The target is a GSKIP domain-containing protein from Coemansia.

Target sequence: MAGFTNGKDVEHEFALELQEHQYGIRSFTTPKVLRGQQHALQVESQLTLLDDVVVQVELDKRGYTMTSTSAAHLATYLNQPFEALTSLLLAISPEFQQAMHKNLQSKLAALARSQGEPSASDPSN

Starting antibody Fv, with heavy (HC) and light (LC) chains each numbered sequentially: VH: QVQLVQSGAEVKKPGSSVKVSCKASGGSLRHRAVSWVRQAPGQGLEWMGGIIPVLGTTNYAQKFQGRVTITADESSAYMELSSLRSEDTAVYYCATGPEGGGYSRFDYWGQGTLVTVSS VL: DIQMTQSPSTLSASVGDRVTITCRASQNINIYLAWYQQKPGKAPNLLIYKADKLQTGVPSRFSGSGSGTEFTLTISSLQPDDLATYYCQQGDPTVTFGQGTKVEVK

Predicted structure:
């Protein structure tokens, strides 16, 4: 199905992205449509990062945008849209970067065991 | 928005090495996972490996382990293939996707670089 | 490696036809499948990612479906611009492509 047709579709997209990457997020609120009119296809979620910084993130047709943060040093990223949730998280959370790296290494190790083939990547990282 | 421009075609002898470059313009590779994919004449697509700069990781397909080296900086990525053989004659593409998606999709592709290996 | 098998290898169709291409993974890859279109002498173009998400700028006549090991790319009404070779791809954690499906004009 091409594109999003209503706020429920955008809510599901955001929720799936959060669940897929929950290994690197301490917690998040259920994504819900912003109280809107012309911009009903905007969905928000509040994330608590692994360092306990709290951010508000919106998903719309521009992508993922942090609209508020409890950490002053992240102010330079406010209102800057990212194509993917993970690109935003990699920019604002060094702890997410470490978690993602560890998650990738775990997947590579599991693939090597399940296929019996030597890894097609460098598992030493 | 991001445009990937690759270095020009090369003719190489067996046993030599080739280094193909891929330059990003209109953006950077800082937040991209970068892969190299080749296509021999009349054949399908074959992934050689990739690099995710923000994670500091490089991954190679088993077939190319030991012969390929992939590096990148903020504006360019490079692939070097050593001990060339005639079977390495192909078009070599750089391709990128969002860093957080790993290598799950490639939304930007370079124009391709023909490498011909002949004696 | 995870093997990706496409069918058919070649498909002849007329403008206006509904075209269906299938891709099978040798093990469960969840929804992490992408589809590409490649025209002769050109780089591939991303059409679909995460099995059913349409890439920006891709016409709505393209759609994807499937999960697990079986995936389908559908062109609802074939256009002349759609005559190309199509590839499926998985990449979590390493990349493999299907062997390709060439779509030709009848």
């Amino acid at each position: 199905m091409a594109g999003f047709t209503n706020g429920k579709d955008v809510e599901h997209e955001f929720a799936l992205e959060l669940q897929e990457h929950q290994y690197g997020i301490r917690s998040f609120t259920t994504p819900k449509v912003l109280r809107g009119q012309q911009h009903a296809l905007q969905v928000e979620s509040q994330l608590t990062l692994l360092d306990d910084v709290v951010v508000q993130v919106e998903l719309d047709k521009r992508g993922y945008t942090m609209t508020s943060t409890s950490a002053a040093h992240l102010a330079t990223y406010l209102n800057q849209p990212f194509e993917a949730l993970t690109s935003l998280l990699l920019a604002i959370s060094p702890e997410f970067q470490q978690a993602m790296h560890k998650n990738l290494q775990s997947k590579l190790a599991a693939l090597a065991r399940s296929q019996g083939e030597p890894s097609a990547s460098d598992p030493s990282n | 928005q991001v445009q990937l421009v690759q270095s020009g075609a090369e003719v190489k002898k067996p046993g030599s090495s080739v280094k193909v470059s891929c330059k990003a313009s209109g953006g950077s590779l800082r937040h991209r996972a970068v892969s190299w994919v080749r296509q021999a004449p009349g054949q399908g697509l074959e992934w050689m490996g990739g690099i995710i700069p923000v994670l500091g990781t490089t991954n190679y397909a088993q077939k190319f382990q030991g012969r390929v080296t992939i590096t990148a900086d903020e504006s360019s990525a490079y692939m070097e293939l050593s001990s060339l053989r005639s079977e390495d004659t192909a078009v070599y593409y750089c391709a990128t996707g969002p860093e957080g998606g790993g290598y799950s999709r490639f939304d930007y592709w370079g124009q391709g670089t023909l490498v011909t290996v002949s004696s | 490696d995870i093997q990706m098998t496409q069918s058919p290898s070649t498909l002849s169709a007329s403008v206006g036809d509904r075209v269906t291409i299938t891709c099978r993974a040798s093990q469960n890859i969840n929804i992490y499948l992408a589809w590409y279109q490649q025209k002769p002498g050109k780089a591939p173009n991303l059409l679909i990612y995460k099995a059913d998400k349409l890439q920006t700028g891709v016409p709505s006549r393209f759609s994807g479906s499937g999960s697990g090991t079986e995936f389908t790319l559908t062109i609802s009404s074939l256009q002349p611009d759609d005559l190309a070779t199509y590839y499926c791809q998985q990449g979590d954690p390493t990349v493999t492509f299907g062997q390709g499906t060439k779509v030709e004009v009848k």

All structures and binding effects here are computed estimates that only experiments could confirm.

Q: I need a binder predicted to be at least as good as the starting design. Does the LC K50H variant clear that bar?

A: No, it is predicted to fall short. The mutation replaces a long, positive side chain in CDR-L2 with a shorter, mostly neutral ring. Neither version can be placed reliably on the target, so contacts cannot explain the difference. The starting sequence remains the working design.

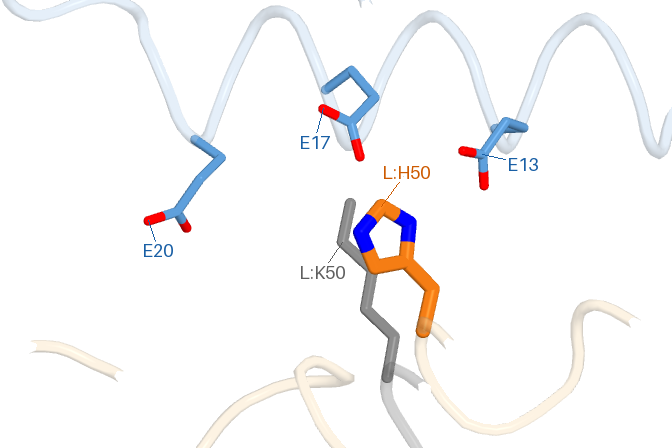
LC K50H near target Glu13, Glu17 and Glu20, with the old side chain gray, the new one orange and target residues blue. Only one of the repeated predictions is pictured each time, with dashes for its possible hydrogen bonds; the text counts only contacts that most of the models share.

Q: Claim: the HC F106L variant and the working design are predicted to bind about equally. True or false?

A: False; the variant is predicted to bind better. With Phe106 the binding position is uncertain, and Leu106 makes no consistent contact with the target. The benefit may be indirect, perhaps through the way a smaller hydrophobic side chain lets CDR-H3 settle. F106L joins the working design.

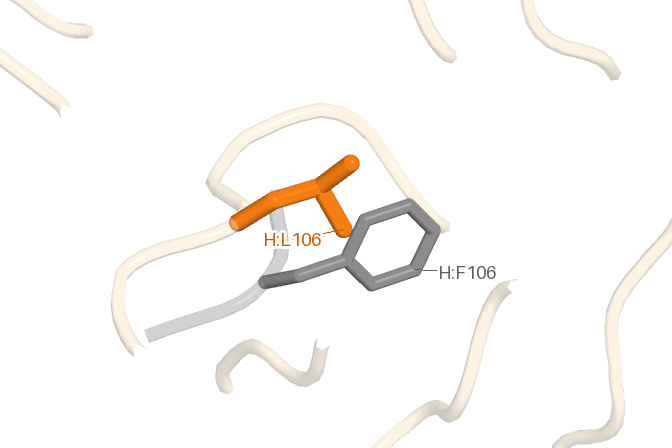
HC F106L, with no target residue close enough to be drawn.

Q: Is the HC N59D variant expected to be a stronger binder than the working design?

A: No, it is expected to be far weaker. HC Asn59, in CDR-H2, just grazes target Leu104 and Leu108, while the Asp59 variant has no dependable placement. Aspartate is similar in size but charged, and shedding its water beside leucines is probably costly. Asn59 stays.

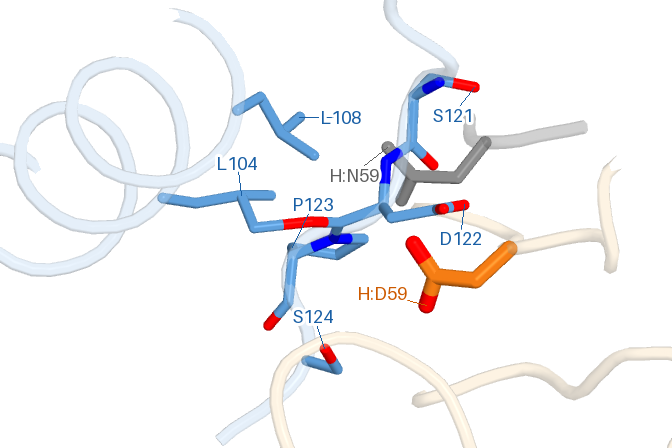
HC N59D near target Leu104 and Leu108.

Q: Do HC E99D and LC P93Y together reduce the predicted affinity?

A: Yes, it seems to drop sharply. HC Glu99, in CDR-H3, hydrogen-bonds to target Ser87 and rests against Leu90. LC Pro93, in CDR-L3, lies against target Lys107 and Leu108. The variant no longer docks convincingly. Aspartate may be too short, or tyrosine too bulky to replace a compact, loop-stiffening proline, but the pairing prevents blaming either. Both are dropped.

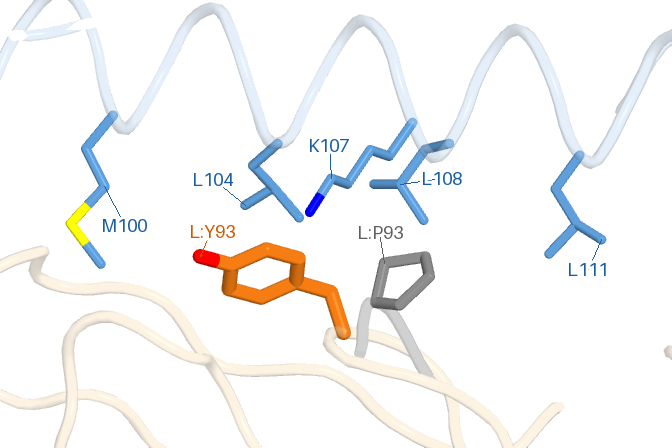
LC P93Y near target Leu104, Lys107 and Leu108.

Q: Does the variant with HC L55F and HC T58N at least match the working design in predicted binding?

A: No, it is predicted to fall short. In CDR-H2, Leu55 nestles against target Met100 and His101, while Thr58 has no lasting contact. With both mutated, the binding position becomes uncertain. A rigid ring may fit less well than leucine, although Asn58 could also disturb the loop. Neither is kept.

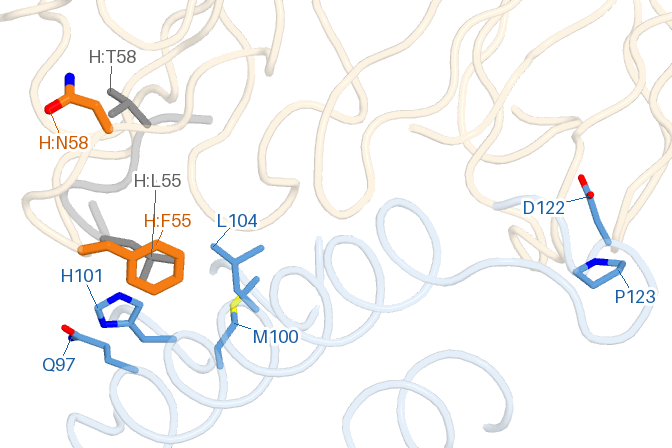
HC L55F and T58N near target Gln97, Met100, His101 and Leu104.

Q: Claim: the HC H31F variant and the working design have about the same computed affinity. True or false?

A: False; the variant is computed to bind better. HC His31, in CDR-H1, only brushes target Ser87. Phe31 packs against Ser87, Leu90 and Ala91, and its backbone hydrogen-bonds to Ser87. A nonpolar ring plausibly suits this largely hydrophobic helical patch.

The binder also shifts. HC Thr57 gains a hydrogen bond to target His101, and HC Pro98 gains packing on target Ala84 and a backbone hydrogen bond to Ser87. HC Val54 loses its backbone hydrogen bond to target Gln97, and HC Glu99 leaves target Leu90. The gain may therefore reflect the whole rearrangement. H31F is carried forward.

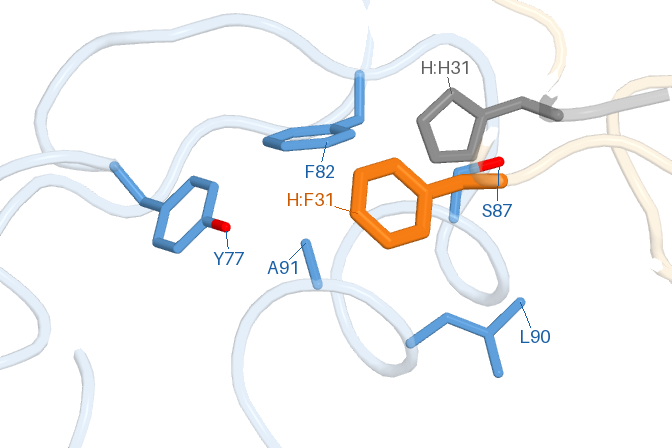
HC H31F near target Ser87, Leu90 and Ala91.

Q: Is the LC D92K variant modelled as a stronger binder than the working design?

A: No, it is modelled as much weaker. LC Asp92, in CDR-L3, packs against target Lys107 and forms a salt bridge with it. The Lys92 variant has no reliable placement. Losing that attraction is the likely cause, and facing one positive charge with another may add to the cost. Asp92 stays.

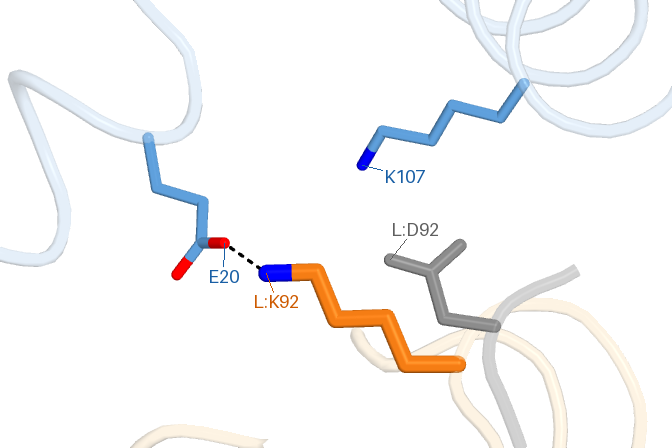
LC D92K near target Glu20 and Lys107.

Q: Does HC R32H reduce the binder's predicted affinity?

A: Yes, it seems to fall steeply. HC Arg32, in CDR-H1, forms a salt bridge with Glu83 in a target loop. With histidine, no clear binding position emerges. The small ring probably cannot reproduce the way arginine's long, charged side chain meets the carboxylate. Arg32 is retained.

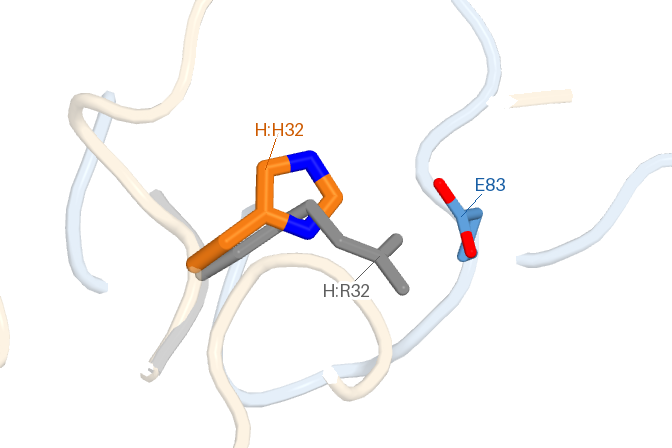
HC R32H, laid onto the earlier design's pose, near target Glu83.

Q: I need predicted binding at least as good as the working design's. Does the variant with HC V54L and LC D92Y deliver?

A: No, it is predicted to fall far short. HC Val54, in CDR-H2, sits against target Leu90, and LC Asp92 pairs with target Lys107. The variant cannot be docked with confidence. Tyrosine removes the negative charge, which could be explanation enough, so the effect of the larger Leu54 remains unknown. Both mutations are discarded.

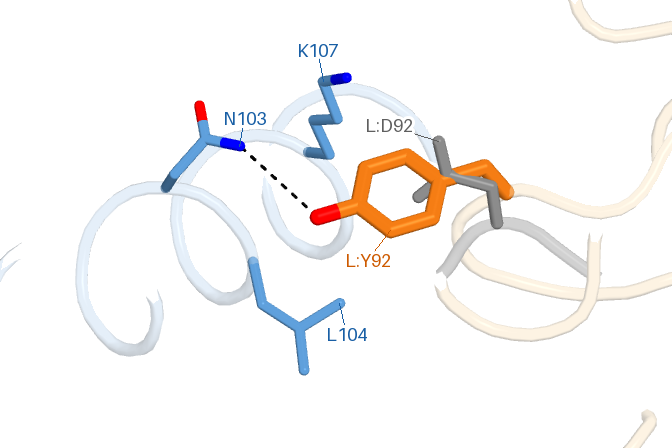
LC D92Y near target Asn103, Leu104 and Lys107.

Q: Claim: the LC D92F variant and the working design are expected to bind about equally. True or false?

A: False; the variant is expected to bind far worse, and its placement is uncertain. Phenylalanine cannot form the salt bridge to target Lys107, yet brings no repelling charge. This suggests that losing aspartate is damaging in itself, a reading that fits the lysine and tyrosine variants too. The working design is unchanged.

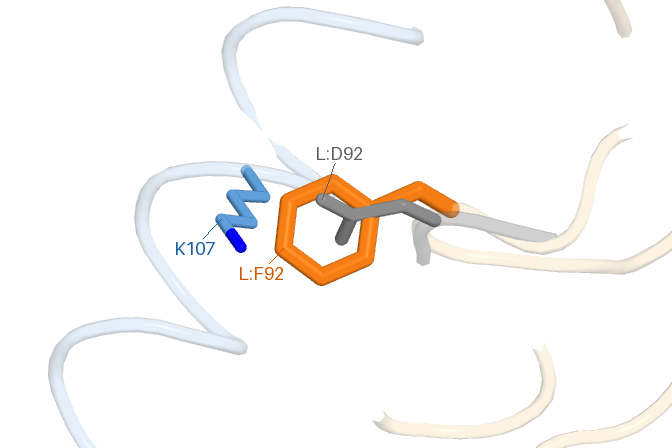
LC D92F, laid onto the earlier design's pose, near target Lys107.

Q: Is the HC R32K variant predicted to be a stronger binder than the working design?

A: No, it is predicted to be far weaker. Lysine keeps the positive charge that HC Arg32 offers target Glu83, yet the variant finds no convincing fit. Charge alone appears insufficient. Arginine's reach and flat, hydrogen-bonding guanidinium group may be what both lysine and histidine lack. Arg32 stays.

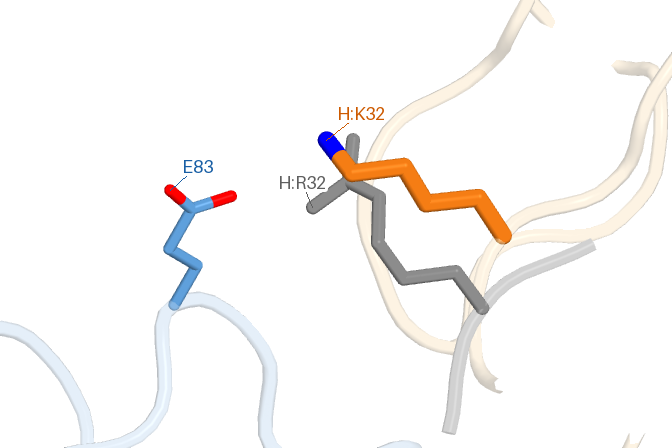
HC R32K near target Glu83.

Q: Does LC Q27T reduce the computed affinity?

A: No, it seems steady. LC Gln27, in CDR-L1, hydrogen-bonds to target Ser114, whereas the shorter threonine makes no persistent contact. That bond probably contributes little, as is common when water can substitute for a polar partner. The working design keeps Gln27.

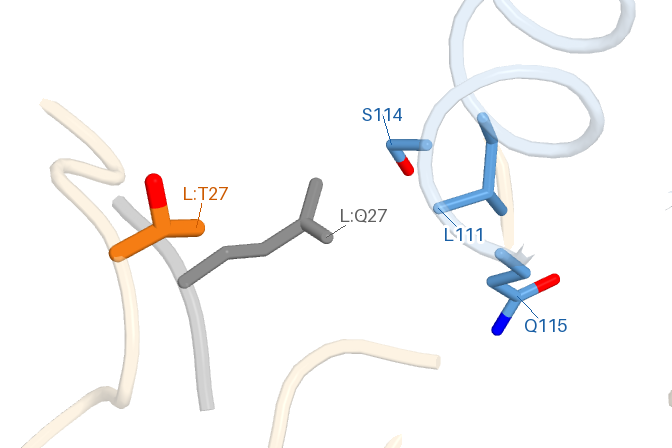
LC Q27T near target Leu111, Ser114 and Gln115.

Q: I need a binder modelled as at least equal to the working design. Does the HC N59M variant clear that bar?

A: Yes, and it is predicted to surpass it. Asn59 now only skims target Leu108, while Met59 packs against it. HC Leu55 also gains contact with target Leu90. A flexible, nonpolar side chain seems to suit this spot, consistent with aspartate's poor showing here. N59M enters the working design.

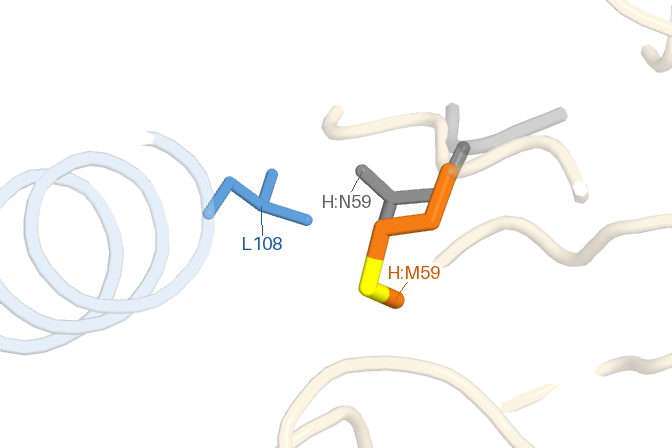
HC N59M near target Leu108.

Q: Claim: the variant with HC T57L and HC Y103R is predicted to bind about as well as the working design. True or false?

A: False; it is predicted to bind better. In CDR-H2, Thr57 touches and hydrogen-bonds to target His101. Leu57 gives up the bond but packs against both His101 and Leu104. In CDR-H3, Tyr103 makes glancing contact with target Glu17 and Glu20, whereas Arg103 lies against Glu20. Broader hydrophobic contact and a positive charge near acidic residues could each help, but their shares cannot be separated. Both are kept.

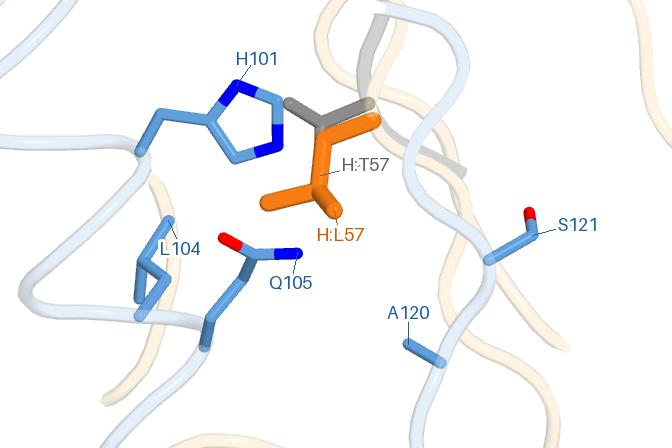
HC T57L near target His101, Leu104 and Gln105.

Q: Is the variant with HC L55F and LC T94L expected to be a stronger binder than the working design?

A: No, it is expected to be weaker. Phe55 keeps leucine's contacts with target Gln97, Met100 and His101 and adds Leu90 and Leu104. In CDR-L3, Leu94 meets target Leu111 just as Thr94 does. Elsewhere, HC Leu57 gains target Leu108, but HC Pro98 loses target Glu83 and LC Pro93 loses target Leu111. The added bulk may unsettle neighbouring residues, though the contacts give no clear verdict. Neither mutation is adopted.

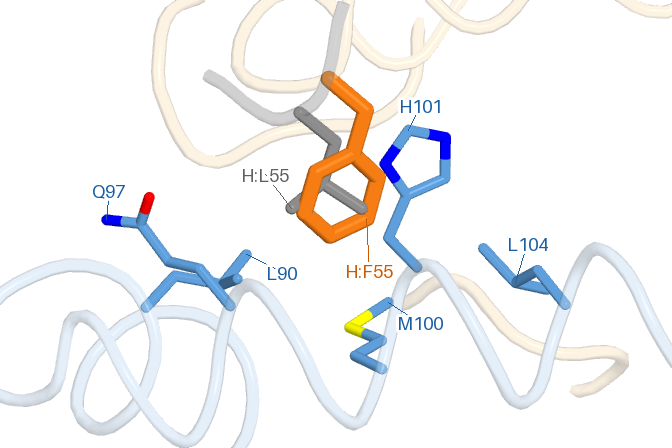
HC L55F near target Leu90, Gln97, Met100, His101 and Leu104.

The best design overall carries HC H31F, T57L, N59M, Y103R and F106L, with the LC unchanged. It is predicted to bind far better than the starting design, through a confidently modelled interface.

Final sequence: VH: QVQLVQSGAEVKKPGSSVKVSCKASGGSLRFRAVSWVRQAPGQGLEWMGGIIPVLGLTMYAQKFQGRVTITADESSAYMELSSLRSEDTAVYYCATGPEGGGRSRLDYWGQGTLVTVSS VL: DIQMTQSPSTLSASVGDRVTITCRASQNINIYLAWYQQKPGKAPNLLIYKADKLQTGVPSRFSGSGSGTEFTLTISSLQPDDLATYYCQQGDPTVTFGQGTKVEVK

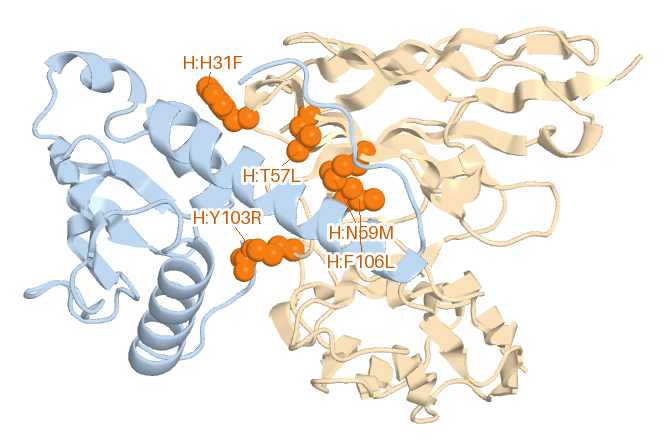
The whole final complex, with the target pale blue, the binder pale orange and side chains that differ from the start as orange spheres.

For this target, the predictions favor nonpolar side chains along its hydrophobic helical surfaces. HC Phe31 covers target Ser87, Leu90 and Ala91, with HC Val54 also on Leu90. HC Leu55, Leu57 and Met59 follow the target helix from Gln97 to Leu108, and LC Pro93 and Thr94 extend the contact to target Leu111. Away from the target, leucine is preferred to phenylalanine at HC 106.

They also favor complementary charges. LC Asp92 pairs with target Lys107. On the target's acidic helix, Glu13 forms salt bridges with LC Lys50 and Lys53, Glu17 pairs with LC Lys50, and Glu20 meets HC Arg103 and LC Tyr32. The lysine pairings may explain in hindsight why LC K50H fares worse. Arginine is favored at HC 32, although its bridge to target Glu83 is not among the final contacts. That target loop is held by HC Pro98, Glu99 and Arg105, despite the like charge of HC Asp107 near Glu83.

The predictions argue against removing the acid at LC 92, replacing HC Arg32 even with lysine, or putting aspartate at HC 59. Phenylalanine at HC 55 also looks unpromising, though it is only tested alongside other mutations. Touching more of the target does not by itself improve predicted binding.